Target: Group 1 truncated hemoglobin from Burkholderiales

Target sequence: MKLQSLPLARHLGGVALTCALAFPALAHAQMTSGQTLYEQLGGKPAITKVVHDMIVNVAADNRINHFFAKTNIPHLQMELVNQVCEGTGGPCKYTGLNMRQAHKGMNLSTADFNALVEDLQKSMDSNHVPLGLQNQLLAILAPMEPHVVHQ

Starting minibinder: ESENERFLKFQFRRIFKRFGSSDPIDKFSKKFFKPFLKPIDDGNFEEFQKFFDDFAKKIFKDDGDDNGPSFFSLFRSLYKYFYLYYYSKFKEE

Folding the sequences together gives this model.
Amino acid sequence: MKLQSLPLARHLGGVALTCALAFPALAHAQMTSGQTLYEQLGGKPAITKVVHDMIVNVAADNRINHFFAKTNIPHLQMELVNQVCEGTGGPCKYTGLNMRQAHKGMNLSTADFNALVEDLQKSMDSNHVPLGLQNQLLAILAPMEPHVVHQ
Amino acid sequence: ESENERFLKFQFRRIFKRFGSSDPIDKFSKKFFKPFLKPIDDGNFEEFQKFFDDFAKKIFKDDGDDNGPSFFSLFRSLYKYFYLYYYSKFKEE
């Protein structure tokens, strides 16, 4: 396998299925082989459990929990579930604000974003998600960092 | 220690734990993470891409894609995450 066959932005694997939602090419609903990542993660029930437990971890994380002091938690959970579901090739639609709009004025640092990633990883560990699948999910989320931090 | 180095160490420790390795993360950090981090910390996109391409030749030289438990398959998936993470940061600024 060659790394050069994985162009990052627009031509990954030569599969250019245009989705009106403008997700990265790797996150198109029509992934190139076998099961989608959504299916491999266990579908919406498994994603919901992971997101719920991530939010629990975030609430306990003094590095970042202050960002969520006034947050409508059930709404946040629904939005994150939809975001992960859609981004992994599932049937859901994320209808919230784009990442820049959602984080405008929060002045999040790279360390804050990384703390969120670590809390997600802790949730996936406790839900027994294989590490390889965890890393695939993180790869889908990674391009969002510049749209989250310093807004 | 920079935030980039801290986060890289955190991620690689998770792989090392998976395979029961007690190999000192500090040795690995000096030989790999610090040279890897220099172009990131300096904002040098060209040097970043060169290092990533050279490193990819080492870790993708073997078998096909596999997200199973093998050390190299986990290393490859983590490599993809870091490439997309830092590429996206460079593309923004």
């Amino acid at each position: 396998m060659k790394l050069q066959s994985l162009p990052l932005a627009r031509h990954l694997g030569g599969v250019a299925l245009t989705c009106a939602l403008a997700f990265p090419a790797l996150a198109h609903a029509q992934m190139t082989s076998g099961q989608t990542l959504y299916e491999q993660l266990g579908g919406k029930p498994a994603i919901t459990k992971v997101v719920h437990d991530m939010i629990v971890n975030v609430a306990a994380d003094n590095r970042i929990n202050h960002f969520f002091a006034k947050t409508n938690i059930p709404h946040l959970q629904m939005e994150l579930v939809n975001q992960v579901c859609e981004g992994t090739g599932g049937p859901c639609k994320y209808t919230g604000l784009n990442m820049r709009q959602a984080h405008k004025g929060m002045n999040l640092s790279t360390a804050d974003f990384n703390a969120l990633v670590e809390d997600l990883q802790k949730s996936m560990d406790s839900n027994h998600v294989p590490l390889g699948l965890q890393n695939q999910l993180l790869a889908i989320l990674a391009p969002m960092e510049p749209h989250v931090v310093h807004q | 220690e920079s935030e980039n180095e801290r986060f890289l160490k955190f991620q690689f420790r998770r792989i090392f734990k998976r395979f029961g390795s007690s190999d000192p993360i500090d040795k690995f950090s000096k030989k790999f993470f610090k040279p890897f981090l220099k172009p990131i910390d300096d904002g040098n996109f060209e040097e970043f891409q060169k290092f990533f391409d050279d490193f990819a030749k080492k870790i993708f030289k073997d078998d096909g894609d596999d997200n199973g438990p093998s050390f190299f398959s986990l290393f490859r998936s983590l490599y993809k995450y870091f490439y997309l993470y830092y590429y996206s940061k460079f593309k923004e600024e």

All structures and outcomes here come from comparing computed models, and none is measured.

## Mutant 1

With Glu3Gln, Asp65Ser and Ser77Lys, the predicted interface is far worse than that of the parent, here the starting design. In the parent, binder Glu3 hydrogen-bonds to target Asn114 and binder Ser77 to target Asn135, while loop residue Asp65 has no stable contact. The mutant cannot be placed reliably on the target, so disruption of either bond is only a possible cause.

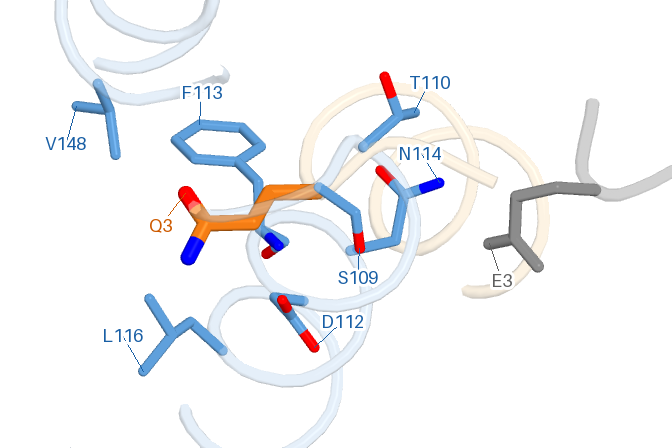
Glu3Gln overlaid on the parent's pose near target Thr110, Phe113 and Asn114, with the old side chain gray, the new one orange and target residues blue. Only one of the repeated predictions is pictured each time, with dashes for its possible hydrogen bonds; only those that persist from model to model count as bonds in the text.

## Mutant 2

For Gly64Lys, Tyr81Phe and Lys89Arg, we'd expect stronger binding than the parent's. Binder Phe81 keeps the tyrosine's contacts with target Leu138, Ala139 and Ala142, a nonpolar patch that may suit a ring without a hydroxyl. Binder Arg89 still rests against target Glu145, but loses the lysine's salt bridge to it and hydrogen bond to target Thr110. Position 64 stays off the interface. The contributions cannot be separated, and all three mutations carry forward.

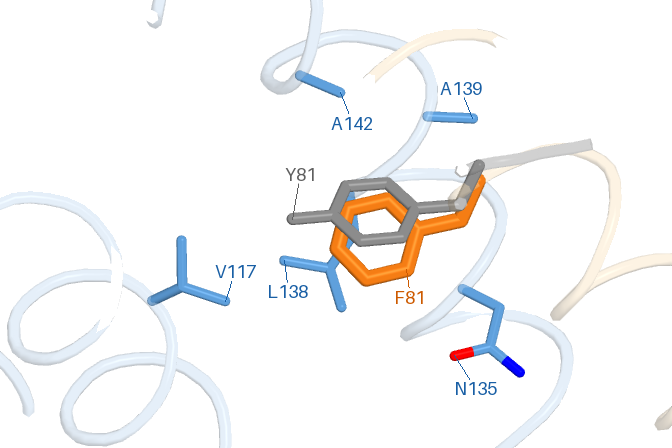
Tyr81Phe beside target Leu138, Ala139 and Ala142.

## Mutant 3

As for Arg18His and Leu84Ala, the binder ends up with better predicted binding. Binder residue 18 touches target Leu131 before and after. The pose shifts, and binder Ala84 meets target Pro143 as well as Ala139, so the smaller side chain may let helix 4 settle closer. This double mutant becomes the parent.

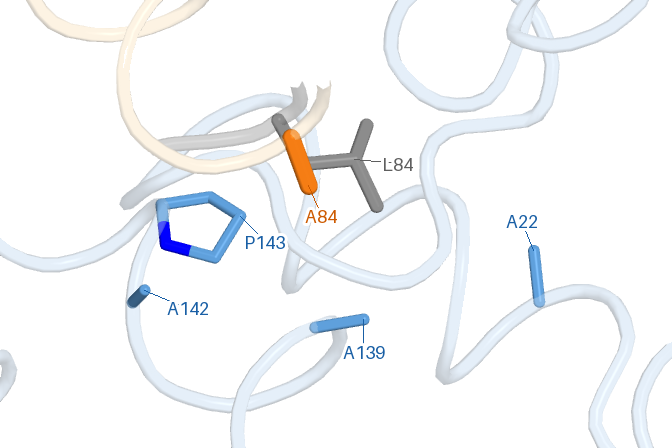
Leu84Ala with target Ala139, Ala142 and Pro143.

## Mutant 4

The modelled interface for Asp26Gln, Ser73Asp and Leu74Asp is about as good as the parent's. Binder Asp74 lies against target Leu131 as the leucine does, and positions 26 and 73 make no lasting contact. A shifted pose brings binder Phe10 to target Lys122, His18 to target Asp125 and Phe81 to target Asn135, perhaps offsetting the loss of a nonpolar side chain. The parent stays.

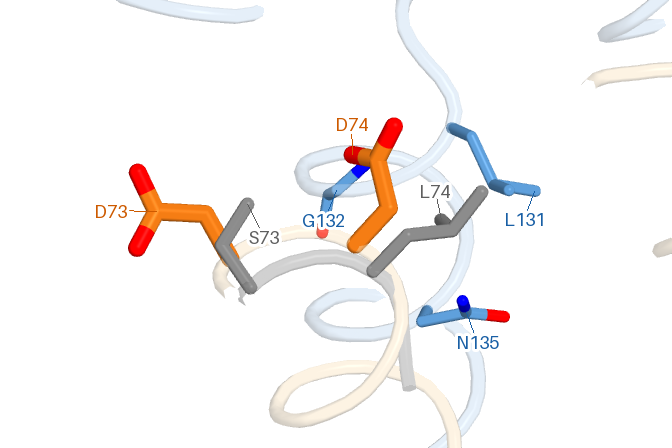
Leu74Asp and Ser73Asp near target Leu131, Gly132 and Asn135.

## Mutant 5

For Arg6Glu and Glu92Asp, we'd expect far weaker binding than the parent's. Two salt bridges disappear as the pose shifts. Binder Arg6 pairs with target Glu118, despite the like charge of target Arg63 nearby, whereas Glu6 holds no contact. Binder Asp92 still touches target Pro146 but no longer pairs with target Arg100, plausibly because it is one carbon shorter. Either loss could dominate.

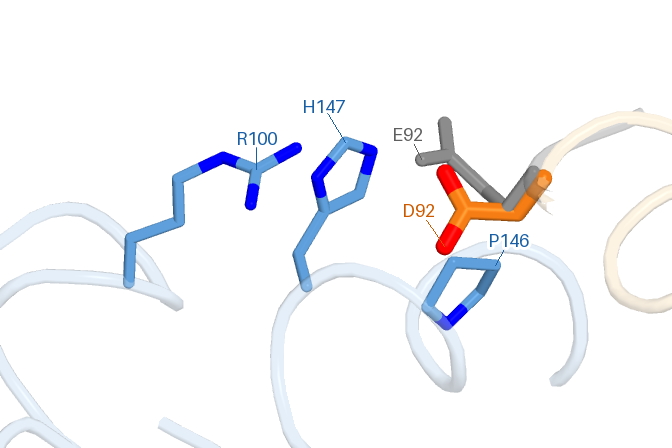
Glu92Asp with target Arg100, Pro146 and His147.

## Mutant 6

With Phe45Asn and Ala84Ser, the binder is predicted to bind worse than the parent. Binder Ala84 sits against target Ala139 and Pro143, while Ser84, in a shifted pose, only grazes Ala139 and Ala142. A hydroxyl may be a poor match for this nonpolar surface. Binder Phe45 lies off the interface in helix 3, where a polar replacement could also loosen the fold.

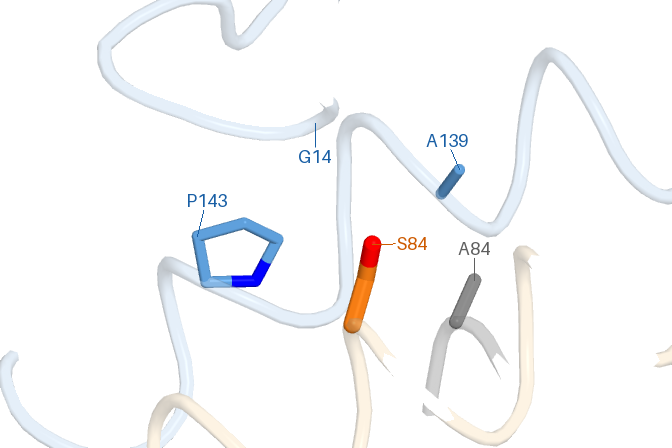
Ala84Ser near target Ala139 and Pro143.

## Mutant 7

The computed interface for Phe81His, Arg89Ser and Lys91Ser is far worse than the parent's. The binder adopts a different pose, in which position 81 leaves target Leu138 and Ala142 and position 89 leaves target Glu145. Position 91 has no stable contact in either design. A more polar ring at 81 and a shorter reach at 89 may both weaken the hold of helix 4.

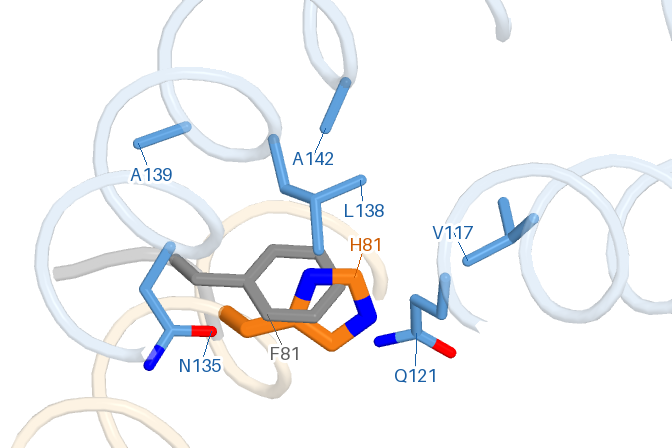
Phe81His with target Leu138, Ala139 and Ala142.

## Mutant 8

For Glu46Asp, Ser77Tyr and Ser88Ala, we'd expect binding to be stronger than the parent's. Binder Tyr77 trades the serine's hydrogen bond to target Asn135 for packing against target Leu131. As the pose shifts, binder Phe19 reaches Leu131 and binder Leu74 leaves it. Binder His18 gains a hydrogen bond to target Asp125, and binder Arg76 a backbone hydrogen bond to Asn135.

Binder Ala88 keeps the serine's contacts with target Pro143 and Pro146, whose nonpolar rings may prefer a methyl group. Position 46 is off the interface. Better burial of Leu131 could also explain the gain, and all three mutations enter the new parent.

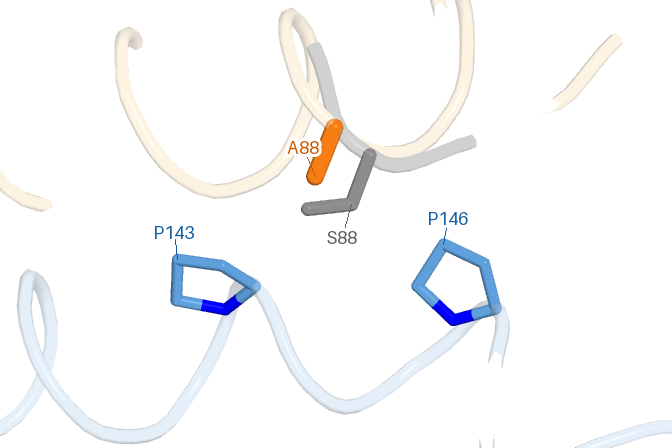
Ser88Ala beside target Pro143 and Pro146, with the old binder laid onto the new pose.

## Mutant 9

As for Ile40Phe, Asp66Lys and Tyr77Ser, modelled binding ends up worse. Binder Ser77 recovers its hydrogen bond to target Asn135, and binder Leu74 returns to target Leu131, but the contacts just gained by His18, Phe19 and Arg76 vanish. This reversal suggests that Tyr77 supports the parent's arrangement, though positions 40 and 66 could matter without touching the target.

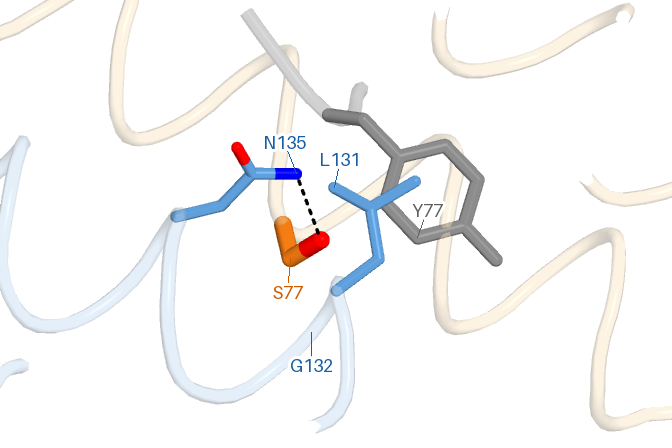
Tyr77Ser with target Leu131, Gly132 and Asn135.

## Mutant 10

The predicted interface for Asp65Glu, Tyr77Ser and Lys80Leu is worse than the parent's. Binder His18, Phe19 and Arg76 lose the same contacts as in mutant 9, which strengthens the case for tyrosine at 77. However, binder Leu80 also lacks the lysine's backbone hydrogen bond to target Asn135 and merely brushes target Ala139, so it may share the cost. Position 65 remains out of contact.

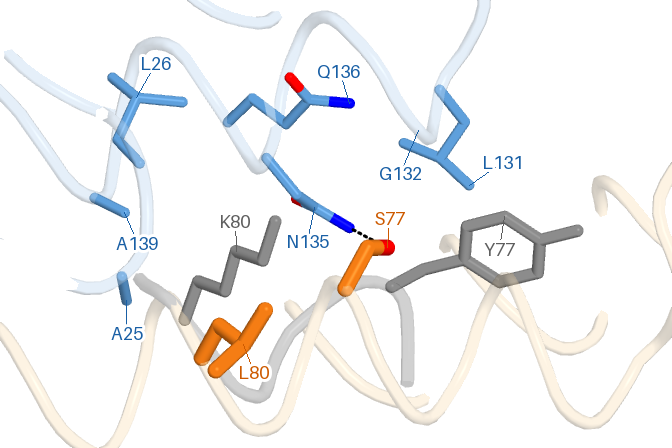
Lys80Leu and Tyr77Ser near target Leu131, Asn135 and Ala139.

## Mutant 11

For Ser73Asp, Tyr83Lys and Glu92Met, we'd expect weaker binding than the parent's. Binder Met92 still lies against target Pro146, but has no charge to pair with target Arg100. Backbone hydrogen bonds from binder Arg76, Lys80 and Phe81 to target Asn135 also go. Positions 73 and 83 have no lasting target contact, so any effect of theirs is probably indirect.

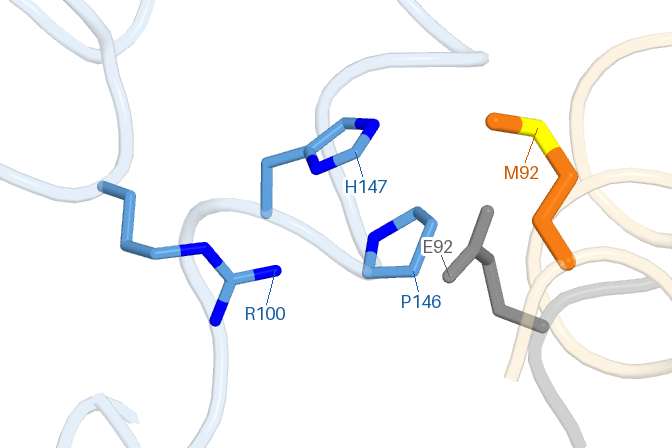
Glu92Met with target Arg100, Pro146 and His147.

## Mutant 12

With Lys80Leu, Tyr85Phe and Glu92Lys, predicted binding ends up far worse. Binder Phe85 stays against target Phe113 and Ala142, but loses the tyrosine's hydrogen bond to Asn114 and contact with Glu145. Binder Leu80 and Lys92 both disengage, the lysine perhaps repelled by target Arg100. In the shifted pose, binder Phe19, Phe81 and Ala84 also lose some packing. No single mutation can be assigned the drop.

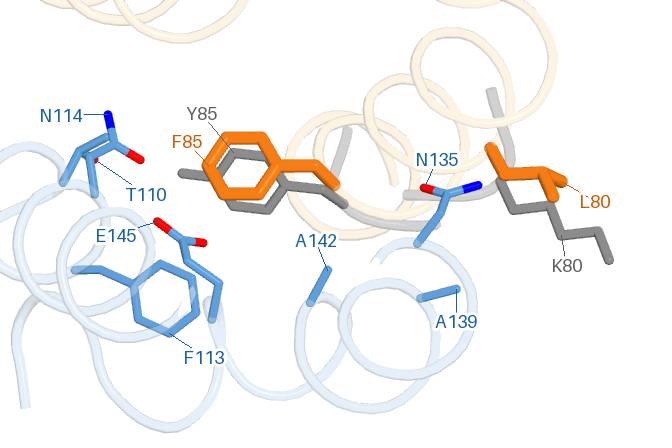
Tyr85Phe and Lys80Leu with target Phe113, Asn114, Asn135 and Glu145.

## Mutant 13

The modelled interface for Gln11Leu, Ala84Leu and Ala88Phe is far worse than the parent's. No reliable pose emerges, so any explanation rests on the parent. Leucine cannot make the side-chain hydrogen bond of binder Gln11 to target Gln121, and a ring at 88 may crowd target Pro143 and Pro146. The starting design docks with Leu84, so that residue alone seems an unlikely explanation.

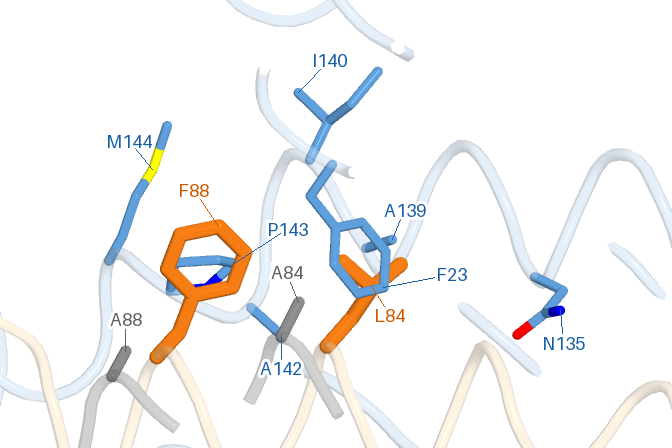
Ala84Leu and Ala88Phe overlaid on the parent's pose near target Ala139, Ala142 and Pro143.

## Mutant 14

For Phe7Tyr, Lys80Ser and Tyr83Phe, we'd expect far weaker binding than the parent's. Binder Tyr7 keeps target Asn114 and Glu118 but loses Val117, suggesting that the added hydroxyl displaces the ring. Binder Ser80 hydrogen-bonds to target Asn135, and position 83 stays out of contact. The pose shifts, bringing binder Ala88 to target Ala142, but Phe19 leaves target Leu131, and Arg76 and Phe81 lose their backbone bonds to Asn135.

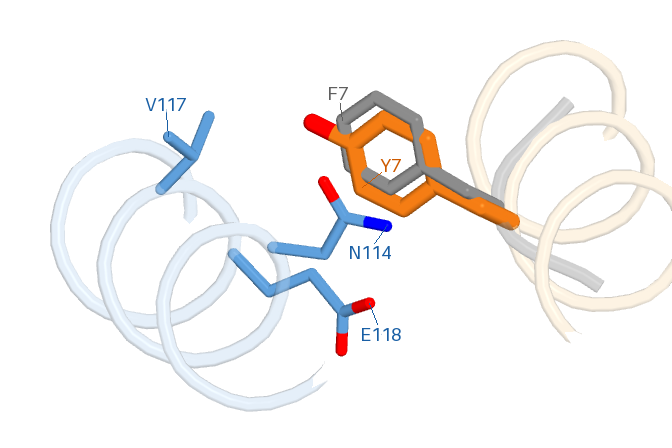
Phe7Tyr with target Asn114, Val117 and Glu118.

## Mutant 15

As for Ser73Asp and Glu92Met, the binder is predicted to bind worse. This is mutant 11 without Tyr83Lys, so that mutation is not needed for a decline. In a shifted pose, binder Met92 adds target Pro143 and binder Tyr77 adds target Gly132. The salt bridge to target Arg100 goes, as do binder Ile15's contact with target Leu131 and the bonds from Arg76 and Lys80 to target Asn135. Since Ser73Asp is tolerated in mutant 4, albeit alongside other mutations, Glu92Met is the likelier cause.

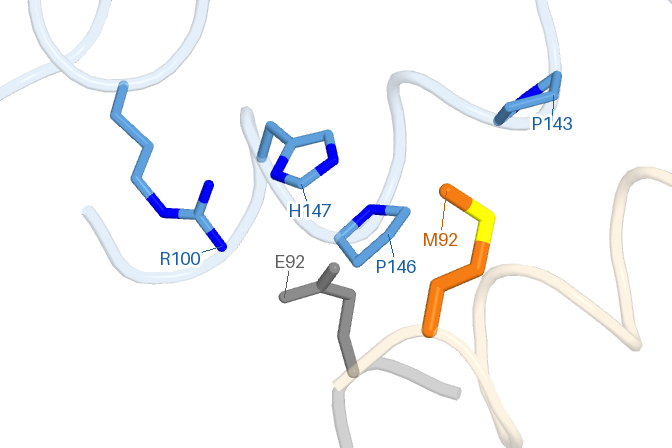
Glu92Met near target Arg100, Pro143 and Pro146.

## Mutant 16

The computed interface for Pro24Asp and Tyr86Thr is far worse than the parent's. Neither binder position holds a target contact before or after, so direct interactions do not explain this. The pose shifts, separating binder Ile15 from target Leu131 and breaking the backbone bonds of Arg76 and Lys80 to target Asn135. The loop proline or the helix 4 tyrosine may help maintain the binder's shape.

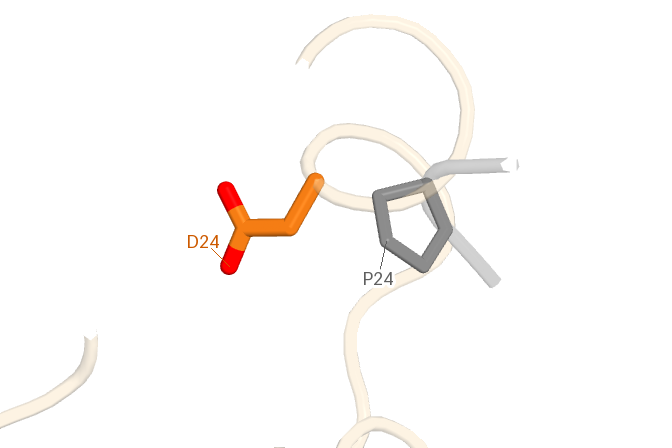
Pro24Asp with the old binder laid onto the new pose and no target residue close enough to draw.

## Final design

Mutant 8 is the best design, with a confidently modelled interface and far better predicted binding than the start. It carries Arg18His, Glu46Asp, Gly64Lys, Ser77Tyr, Tyr81Phe, Leu84Ala, Ser88Ala and Lys89Arg.

Final sequence: ESENERFLKFQFRRIFKHFGSSDPIDKFSKKFFKPFLKPIDDGNFDEFQKFFDDFAKKIFKDDKDDNGPSFFSLFRYLYKFFYAYYYARFKEE

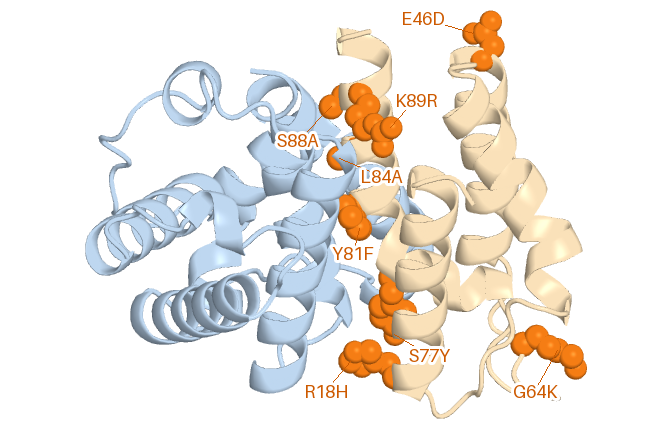
The final complex, with the target pale blue, the binder pale orange and side chains that differ from the start as orange spheres.

## What the predictions favor

Binder helices 1 and 4 carry the interface. Every mutant combines mutations, so preferences at single positions are inferences.

On helix 1, the predictions favor phenylalanine at 7 against target Val117, with polar partners alongside: Arg6 for target Glu118, Gln11 for target Gln121, and His18 and the unvaried Arg14 for target Asp125. Binder Ile15, His18 and Phe19 cluster around target Leu131, joined from helix 4 by an aromatic Tyr77.

Further along helix 4, they favor a nonpolar ring at 81 against target Leu138 and Ala142, and small alanines at 84 and 88 over target Ala139, Pro143 and Pro146. Tyrosine at 85 supplies a hydrogen bond to target Asn114, and glutamate at 92 has the charge and reach to pair with target Arg100.

The predictions disfavor mutants that break the salt bridges at 6 or 92, return 77 to serine, add polarity at 7, 81 or 84, remove the hydroxyl at 85, or put bulk at 88. Binder residues off the interface, such as Pro24, Phe45 and Tyr86, also call for caution, since they may hold the binding helices in place.